# Minibinder variants against a subtilisin inhibitor domain-containing protein

The target is a subtilisin inhibitor domain-containing protein from Archangiaceae.

Target sequence: MTKMNAVLGCAVAAVLAGSAAWAGSRYGYPVFVDLTQRKAYGTLGAARNSTDATQFISCDVHAHKDGSKEMSCSARNTSGTYVYCTSTVAGLVDSARGISGDSFVFFEWDSSGACTYLGIGHSSEYAPKQL

Starting binder: QINFDGIDDAELREAIRTVFQATSRVINGEELAEERKATLKRFREKYPKELEKHVGADLKKQFSGEVYEKAMAFVKALASGTLDEAAAELRAAN

All structures and binding effects here are computed predictions, not measurements.

## Leucine in place of Arg25

Arg25, on the binder's first helix, hydrogen-bonds to the backbone of target Ser111. The prediction places the leucine variant far above the starting sequence.

Leucine rests against target Ser112 and Gly113, suggesting that this loop suits a nonpolar partner. Among other shifts, binder Glu30 gains a salt bridge to target Arg38. This becomes the parent sequence.

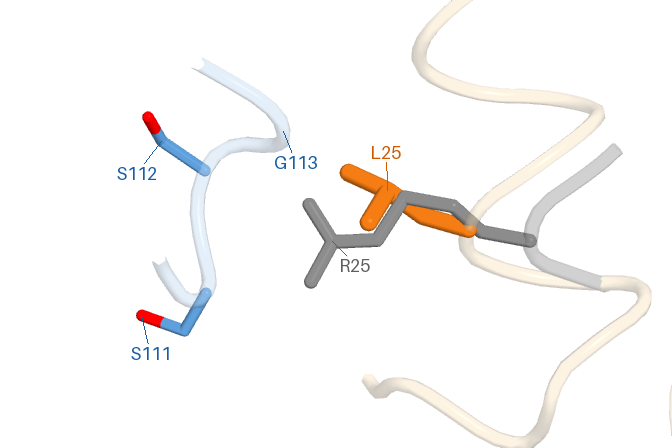
Leucine (orange) in place of Arg25 (gray), with target Ser111, Ser112 and Gly113 (blue). The close-ups each come from a single predicted structure, whose polar contacts are dashed; the text goes by what most predictions agree on, which may be fewer bonds.

## Glutamate in place of Arg36

Arg36, on the second helix, touches target Ser112 and hydrogen-bonds to its backbone. When modeled, the charge reversal appears to leave binding about the same.

Glutamate keeps the contact without the hydrogen bond, so that bond probably contributes little. The parent sequence stays.

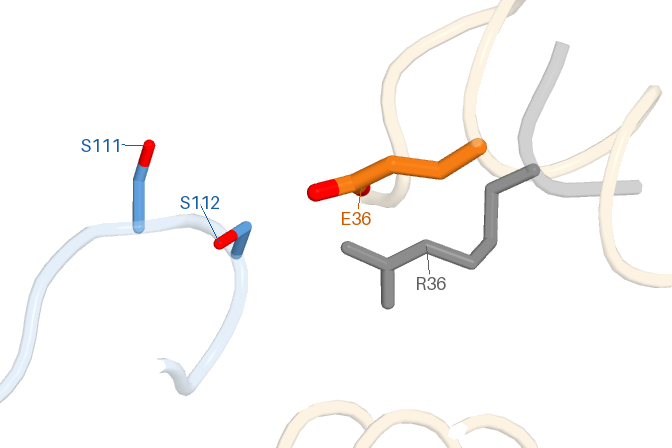
Glutamate in place of Arg36, with target Ser111 and Ser112.

## Asparagine in place of Asp8, isoleucine in place of Phe20

The binder's loop residue Asp8 forms a salt bridge with target Lys65, while first-helix Phe20 lies against target Tyr82 and Tyr84. Predicted engagement of the target wanes, and neither change is kept.

Asparagine only grazes Lys65, and isoleucine reaches Tyr84 but not Tyr82. Either loss could be responsible.

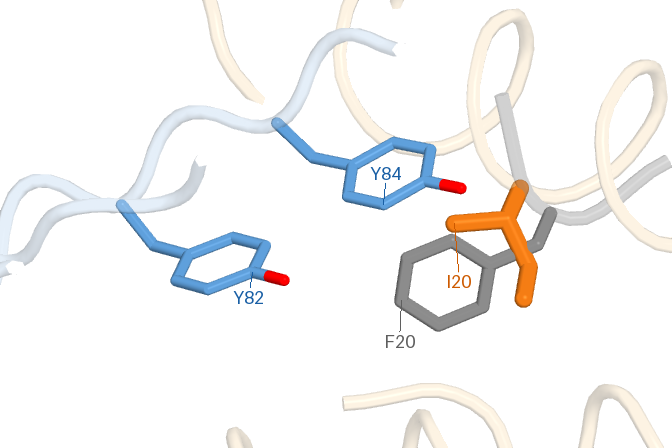
Isoleucine in place of Phe20, with target Tyr82 and Tyr84.

## Phenylalanine in place of Ile2, asparagine in place of Gln62

Near the binder's N-terminus, Ile2 touches target Tyr84. Third-helix Gln62 meets target Tyr82 and hydrogen-bonds to target Arg76. The calculation puts this variant level with the parent sequence, which stays.

Phenylalanine keeps Tyr84 and adds a backbone hydrogen bond to target His62, while asparagine loses Arg76. These effects may be small, or may cancel.

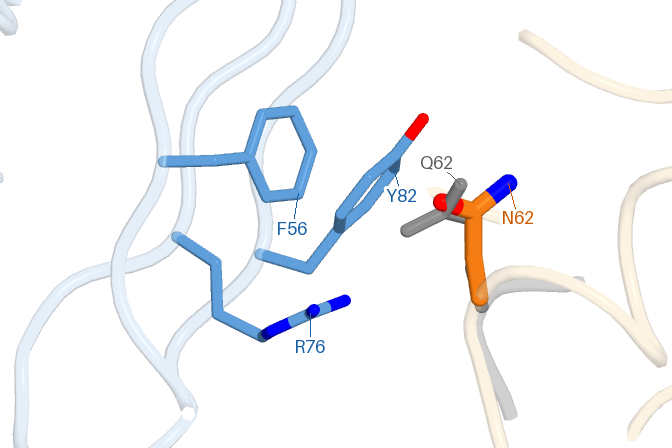
Asparagine in place of Gln62, with target Phe56, Arg76 and Tyr82.

## Aspartate in place of Gly6, arginine in place of Gln21

Loop residue Gly6 has no stable target contact. First-helix Gln21 touches target Tyr84 and Gly113 and hydrogen-bonds to the Ser112 and Gly113 backbone. Modeled together, the changes appear to enhance binding, and both carry forward.

Arginine keeps most of those contacts and adds a hydrogen bond to target Thr86, while aspartate just brushes target His64. Arginine's reach is a plausible explanation, though it is not tested alone.

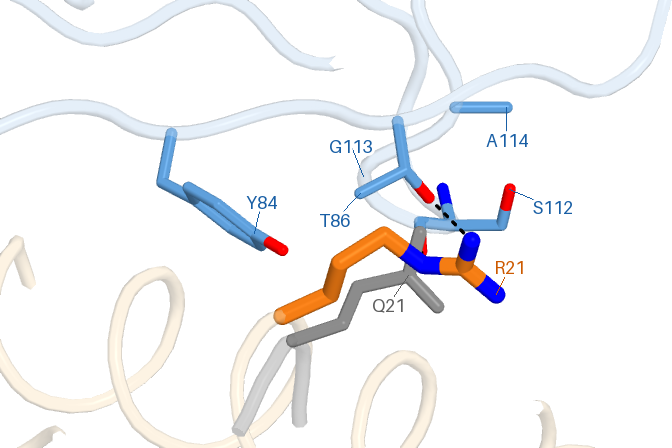
Arginine in place of Gln21, with target Tyr84, Thr86, Ser112 and Gly113.

## Histidine in place of Leu25

Leu25 now sits against target Ser112. With histidine, predicted engagement falls sharply, so leucine stays.

No reliable bound arrangement emerges, leaving no contacts to inspect. A rigid, polar ring may fit poorly against this loop.

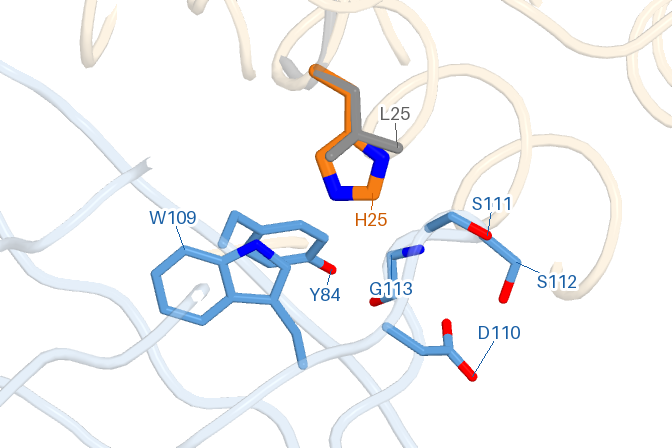
Histidine in place of Leu25, overlaid on the parent's pose, with target Tyr84 and Trp109 through Gly113.

## Tyrosine in place of Phe4, valine in place of Ser24

Loop residue Phe4 currently makes no lasting contact, and first-helix Ser24 only skims target Tyr82 and Tyr84. The prediction ranks this pair above the parent sequence, and both are adopted.

Tyrosine lies against target His62, His64 and Glu70, and valine against target Tyr82 and Val83. Valine's methyl groups probably suit that hydrophobic strand surface, but either change could supply the gain.

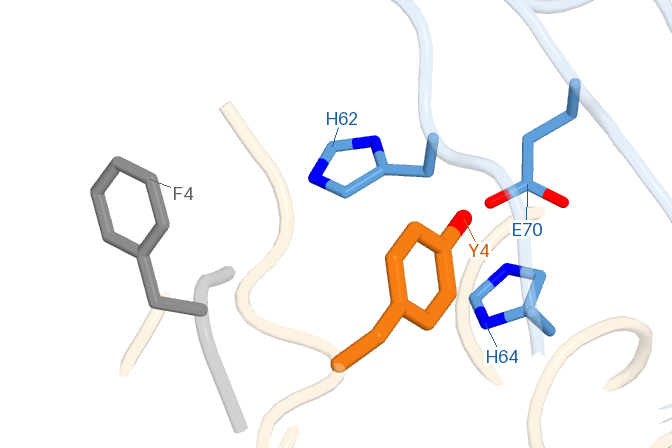
Tyrosine in place of Phe4, with the earlier binder overlaid on the new pose beside target His62, His64 and Glu70.

## Valine in place of Arg13, serine in place of Gln62

First-helix Arg13 touches target His64, forms a salt bridge with Asp66 and hydrogen-bonds to Ser68. Binder Gln62 still meets target Arg76 and Tyr82. In the model, these changes appear to impair binding severely, and both are dropped.

Valine makes no steady contact, serine keeps only Tyr82, and binder Tyr4 loses both target histidines. Since an earlier variant tolerates losing the Arg76 bond, removing Arg13 is the likelier cause.

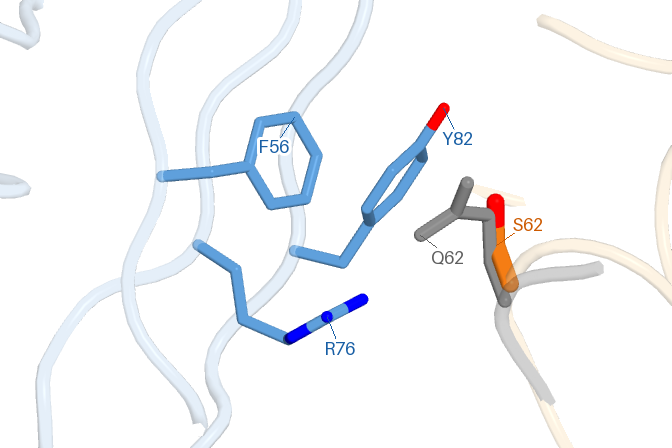
Serine in place of Gln62, with target Phe56, Arg76 and Tyr82.

## Tyrosine in place of both Arg13 and Phe63

Arg13 holds target His64, Asp66 and Ser68, while the binder's loop residue Phe63 leans on target Tyr82. Computed engagement weakens greatly, and the parent sequence stands.

The variant cannot be placed with confidence. Tyrosine lacks the charge to pair with Asp66, which may explain this, although the change at 63 could contribute.

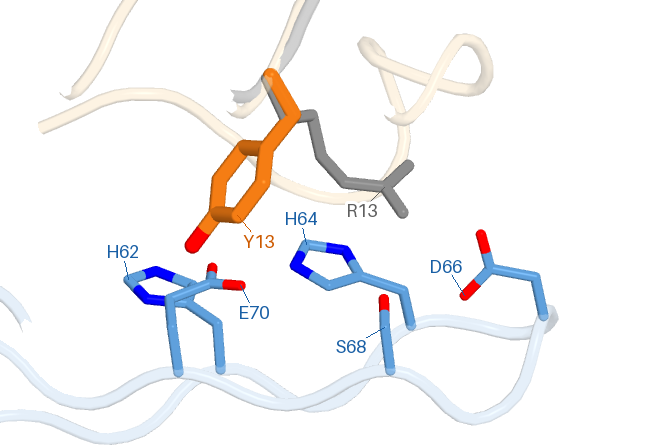
Tyrosine in place of Arg13, overlaid on the parent's pose, with target His64, Asp66, Ser68 and Glu70.

## Serine in place of Phe20, phenylalanine in place of Arg36

Phe20 contacts target Tyr82 and Tyr84, and binder Arg36 contacts target Ser112. The calculation places this variant above the parent sequence, so both changes carry forward.

Serine hardly reaches Tyr84, and phenylalanine keeps Ser112. Meanwhile, binder Arg21 gains packing against target Cys85 and Thr86 and a hydrogen bond to the Gly113 backbone. A smaller neighbor may let Arg21 settle closer, but neither change is isolated.

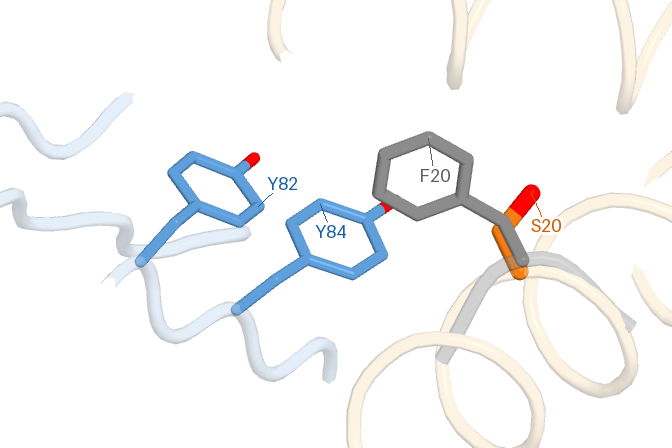
Serine in place of Phe20, with target Tyr82 and Tyr84.

## Serine in place of Arg13, tryptophan in place of Val24

Arg13 engages target His64, Asp66 and Ser68, and binder Val24 covers target Tyr82 through Tyr84. Modeled binding appears much poorer, and neither change is kept.

There is no dependable pose to interpret. Serine cannot form the salt bridge, and tryptophan may be too bulky for valine's space.

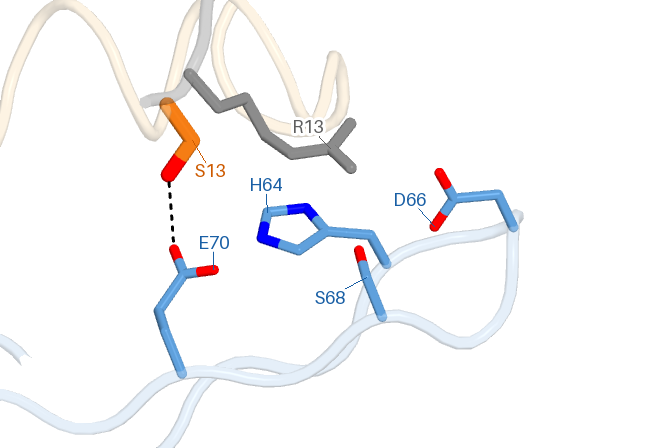
Serine in place of Arg13, with target His64, Asp66, Ser68 and Glu70.

## Serine in place of Asn28, arginine in place of Phe36

First-helix Asn28 touches target Leu35 and hydrogen-bonds to the Tyr82 backbone, while binder Phe36 meets target Ser112. Predicted engagement drops steeply, so the parent sequence stays.

The bound arrangement is uncertain. Earlier parents accommodate arginine at 36, so suspicion falls on serine, which may be too short to replace asparagine.

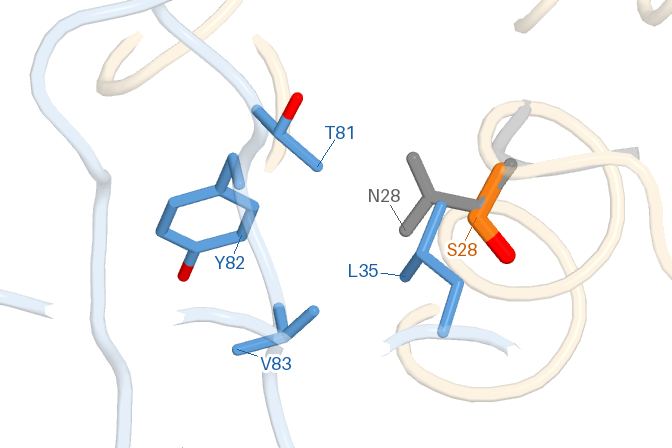
Serine in place of Asn28, overlaid on the parent's pose, with target Leu35 and Thr81 through Val83.

## Valine in place of Leu25

Leu25 rests on target Ser112 and Gly113. The prediction puts valine below the parent sequence, and leucine is retained.

Valine only skims that loop, and binder Arg21 loses its Cys85 and Thr86 packing and its Gly113 hydrogen bond on the target. Being nonpolar seems insufficient without leucine's reach.

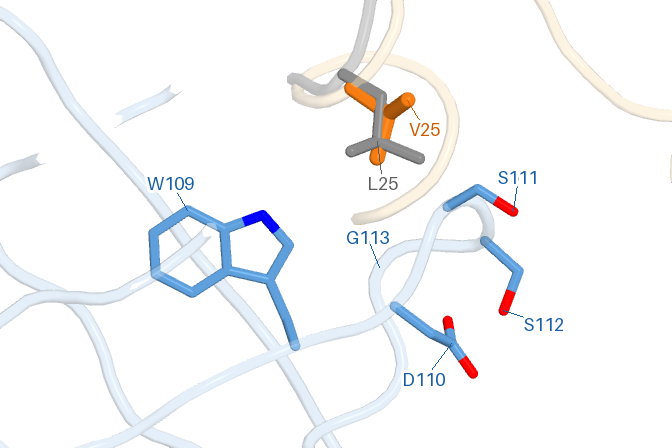
Valine in place of Leu25, with target Trp109 through Gly113.

## Tryptophan in place of Asp8, glutamine in place of Leu25

Asp8 pairs with target Lys65, and binder Leu25 contacts target Ser112 and Gly113. When modeled, the combination appears to impair binding greatly and is not kept.

Tryptophan finds no stable partner. Glutamine keeps the loop contacts and adds hydrogen bonds to target Trp109 and the Ser111 backbone. These may not repay the cost of burying a polar amide, or the lost salt bridge may dominate.

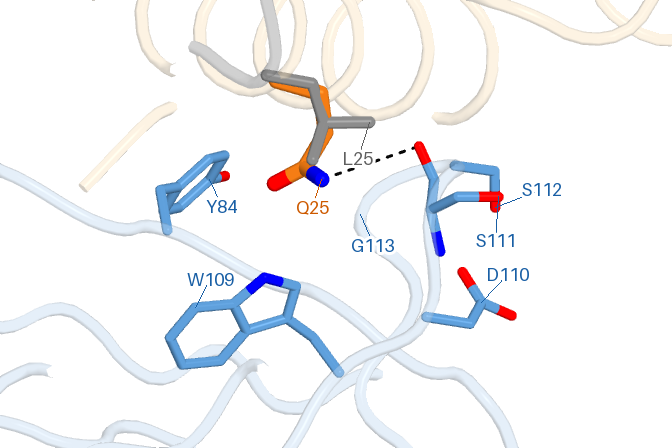
Glutamine in place of Leu25, with target Tyr84 and Trp109 through Gly113.

## Valine in place of Leu25, tyrosine in place of Phe36

Both original residues touch target Ser112, and Leu25 also meets target Gly113. Computed engagement declines, leaving the parent sequence in place.

Tyrosine keeps Ser112, while valine again barely reaches the loop and binder Arg21 loses the same contacts. The resemblance to valine alone suggests that tyrosine makes little difference.

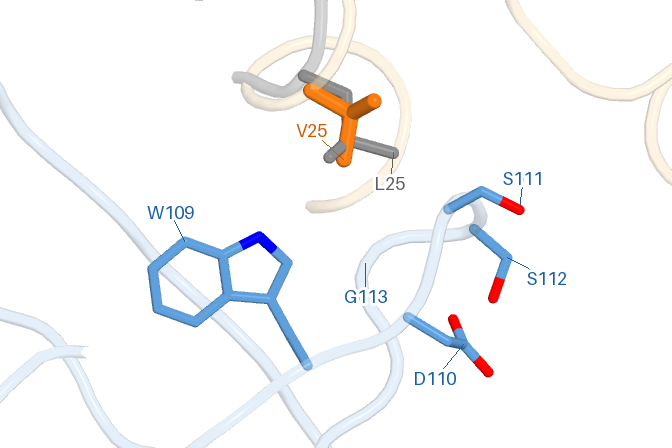
Valine in place of Leu25, beside target Trp109 through Gly113.

## Glutamine in place of Phe36, asparagine in place of Gln62

Phe36 touches target Ser112, while binder Gln62 lies against target Phe56 and Tyr82 and hydrogen-bonds to Arg76. The calculation ranks this variant level with the parent sequence, which stays.

Glutamine bonds to the backbone of target Ser111, and asparagine keeps Arg76 and Tyr82. Binder Arg21 loses some contacts without an evident penalty, so its contacts alone do not explain the rankings.

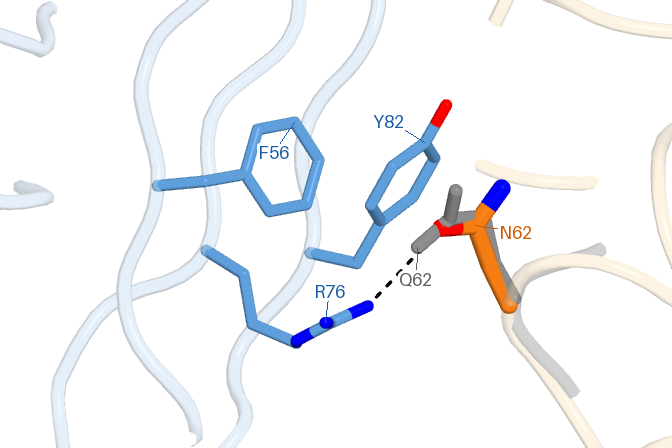
Asparagine in place of Gln62, with target Phe56, Arg76 and Tyr82.

## Valine in place of Gln62

Gln62 again starts against target Phe56, Arg76 and Tyr82. Modeled alone, valine appears to leave binding essentially unaffected and is not adopted.

Only the Tyr82 contact remains, suggesting that the Arg76 hydrogen bond is dispensable.

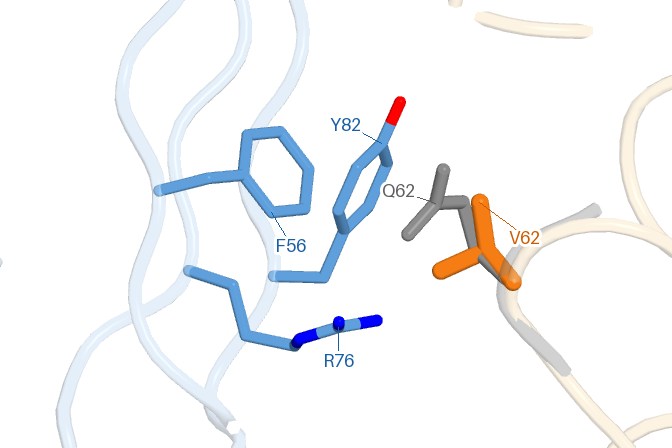
Valine in place of Gln62, with target Phe56, Arg76 and Tyr82.

## What the predictions favor

The best design overall is the variant that adds Ser20 and Phe36 to Tyr4, Asp6, Arg21, Val24 and Leu25. Its predicted binding is far better than the starting binder's, and its interface is modeled with confidence.

Final binder: QINYDDIDDAELREAIRTVSRATVLVINGEELAEEFKATLKRFREKYPKELEKHVGADLKKQFSGEVYEKAMAFVKALASGTLDEAAAELRAAN

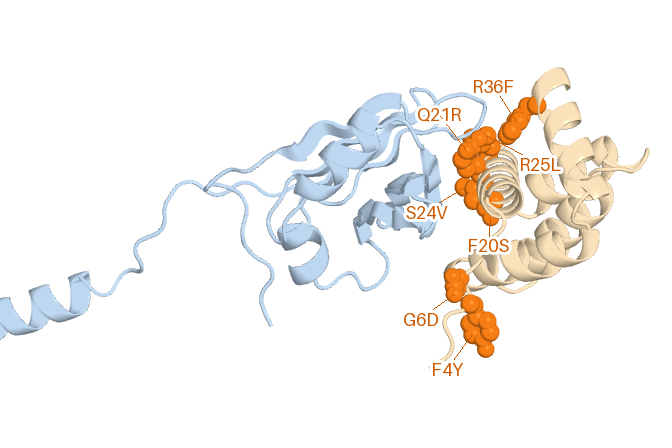
The final complex, with the target pale blue, the binder pale orange and side chains that differ from the start as orange spheres.

The binder's first helix carries most of the interface. At one end, the predictions favor long, positive side chains, with Arg13 pairing with target Asp66 and Arg17, never varied, with target Glu70. Further along, they favor arginine at 21 reaching target Thr86, a compact hydrophobic residue at 24 against target Tyr82 through Tyr84, and asparagine at 28 bonding to the target backbone. The evidence at 13, 21, 24 and 28 comes from paired changes. The clearest isolated preference is leucine at 25, against target Ser112 and Gly113.

Around that core, binder Asp8 and Glu30 offer negative charges to target Lys65 and Arg38, and binder Phe63 rests on target Tyr82. Binder positions 36 and 62 accept several kinds of side chain. Tyr4, Asp6 and Ser20 arrive in favorable pairs but make no firm contacts in the final model.

The predictions argue against shorter or polar residues at 25. Less directly, they also disfavor replacing Arg13 or Asp8, shortening Asn28, or putting a bulky ring at 24.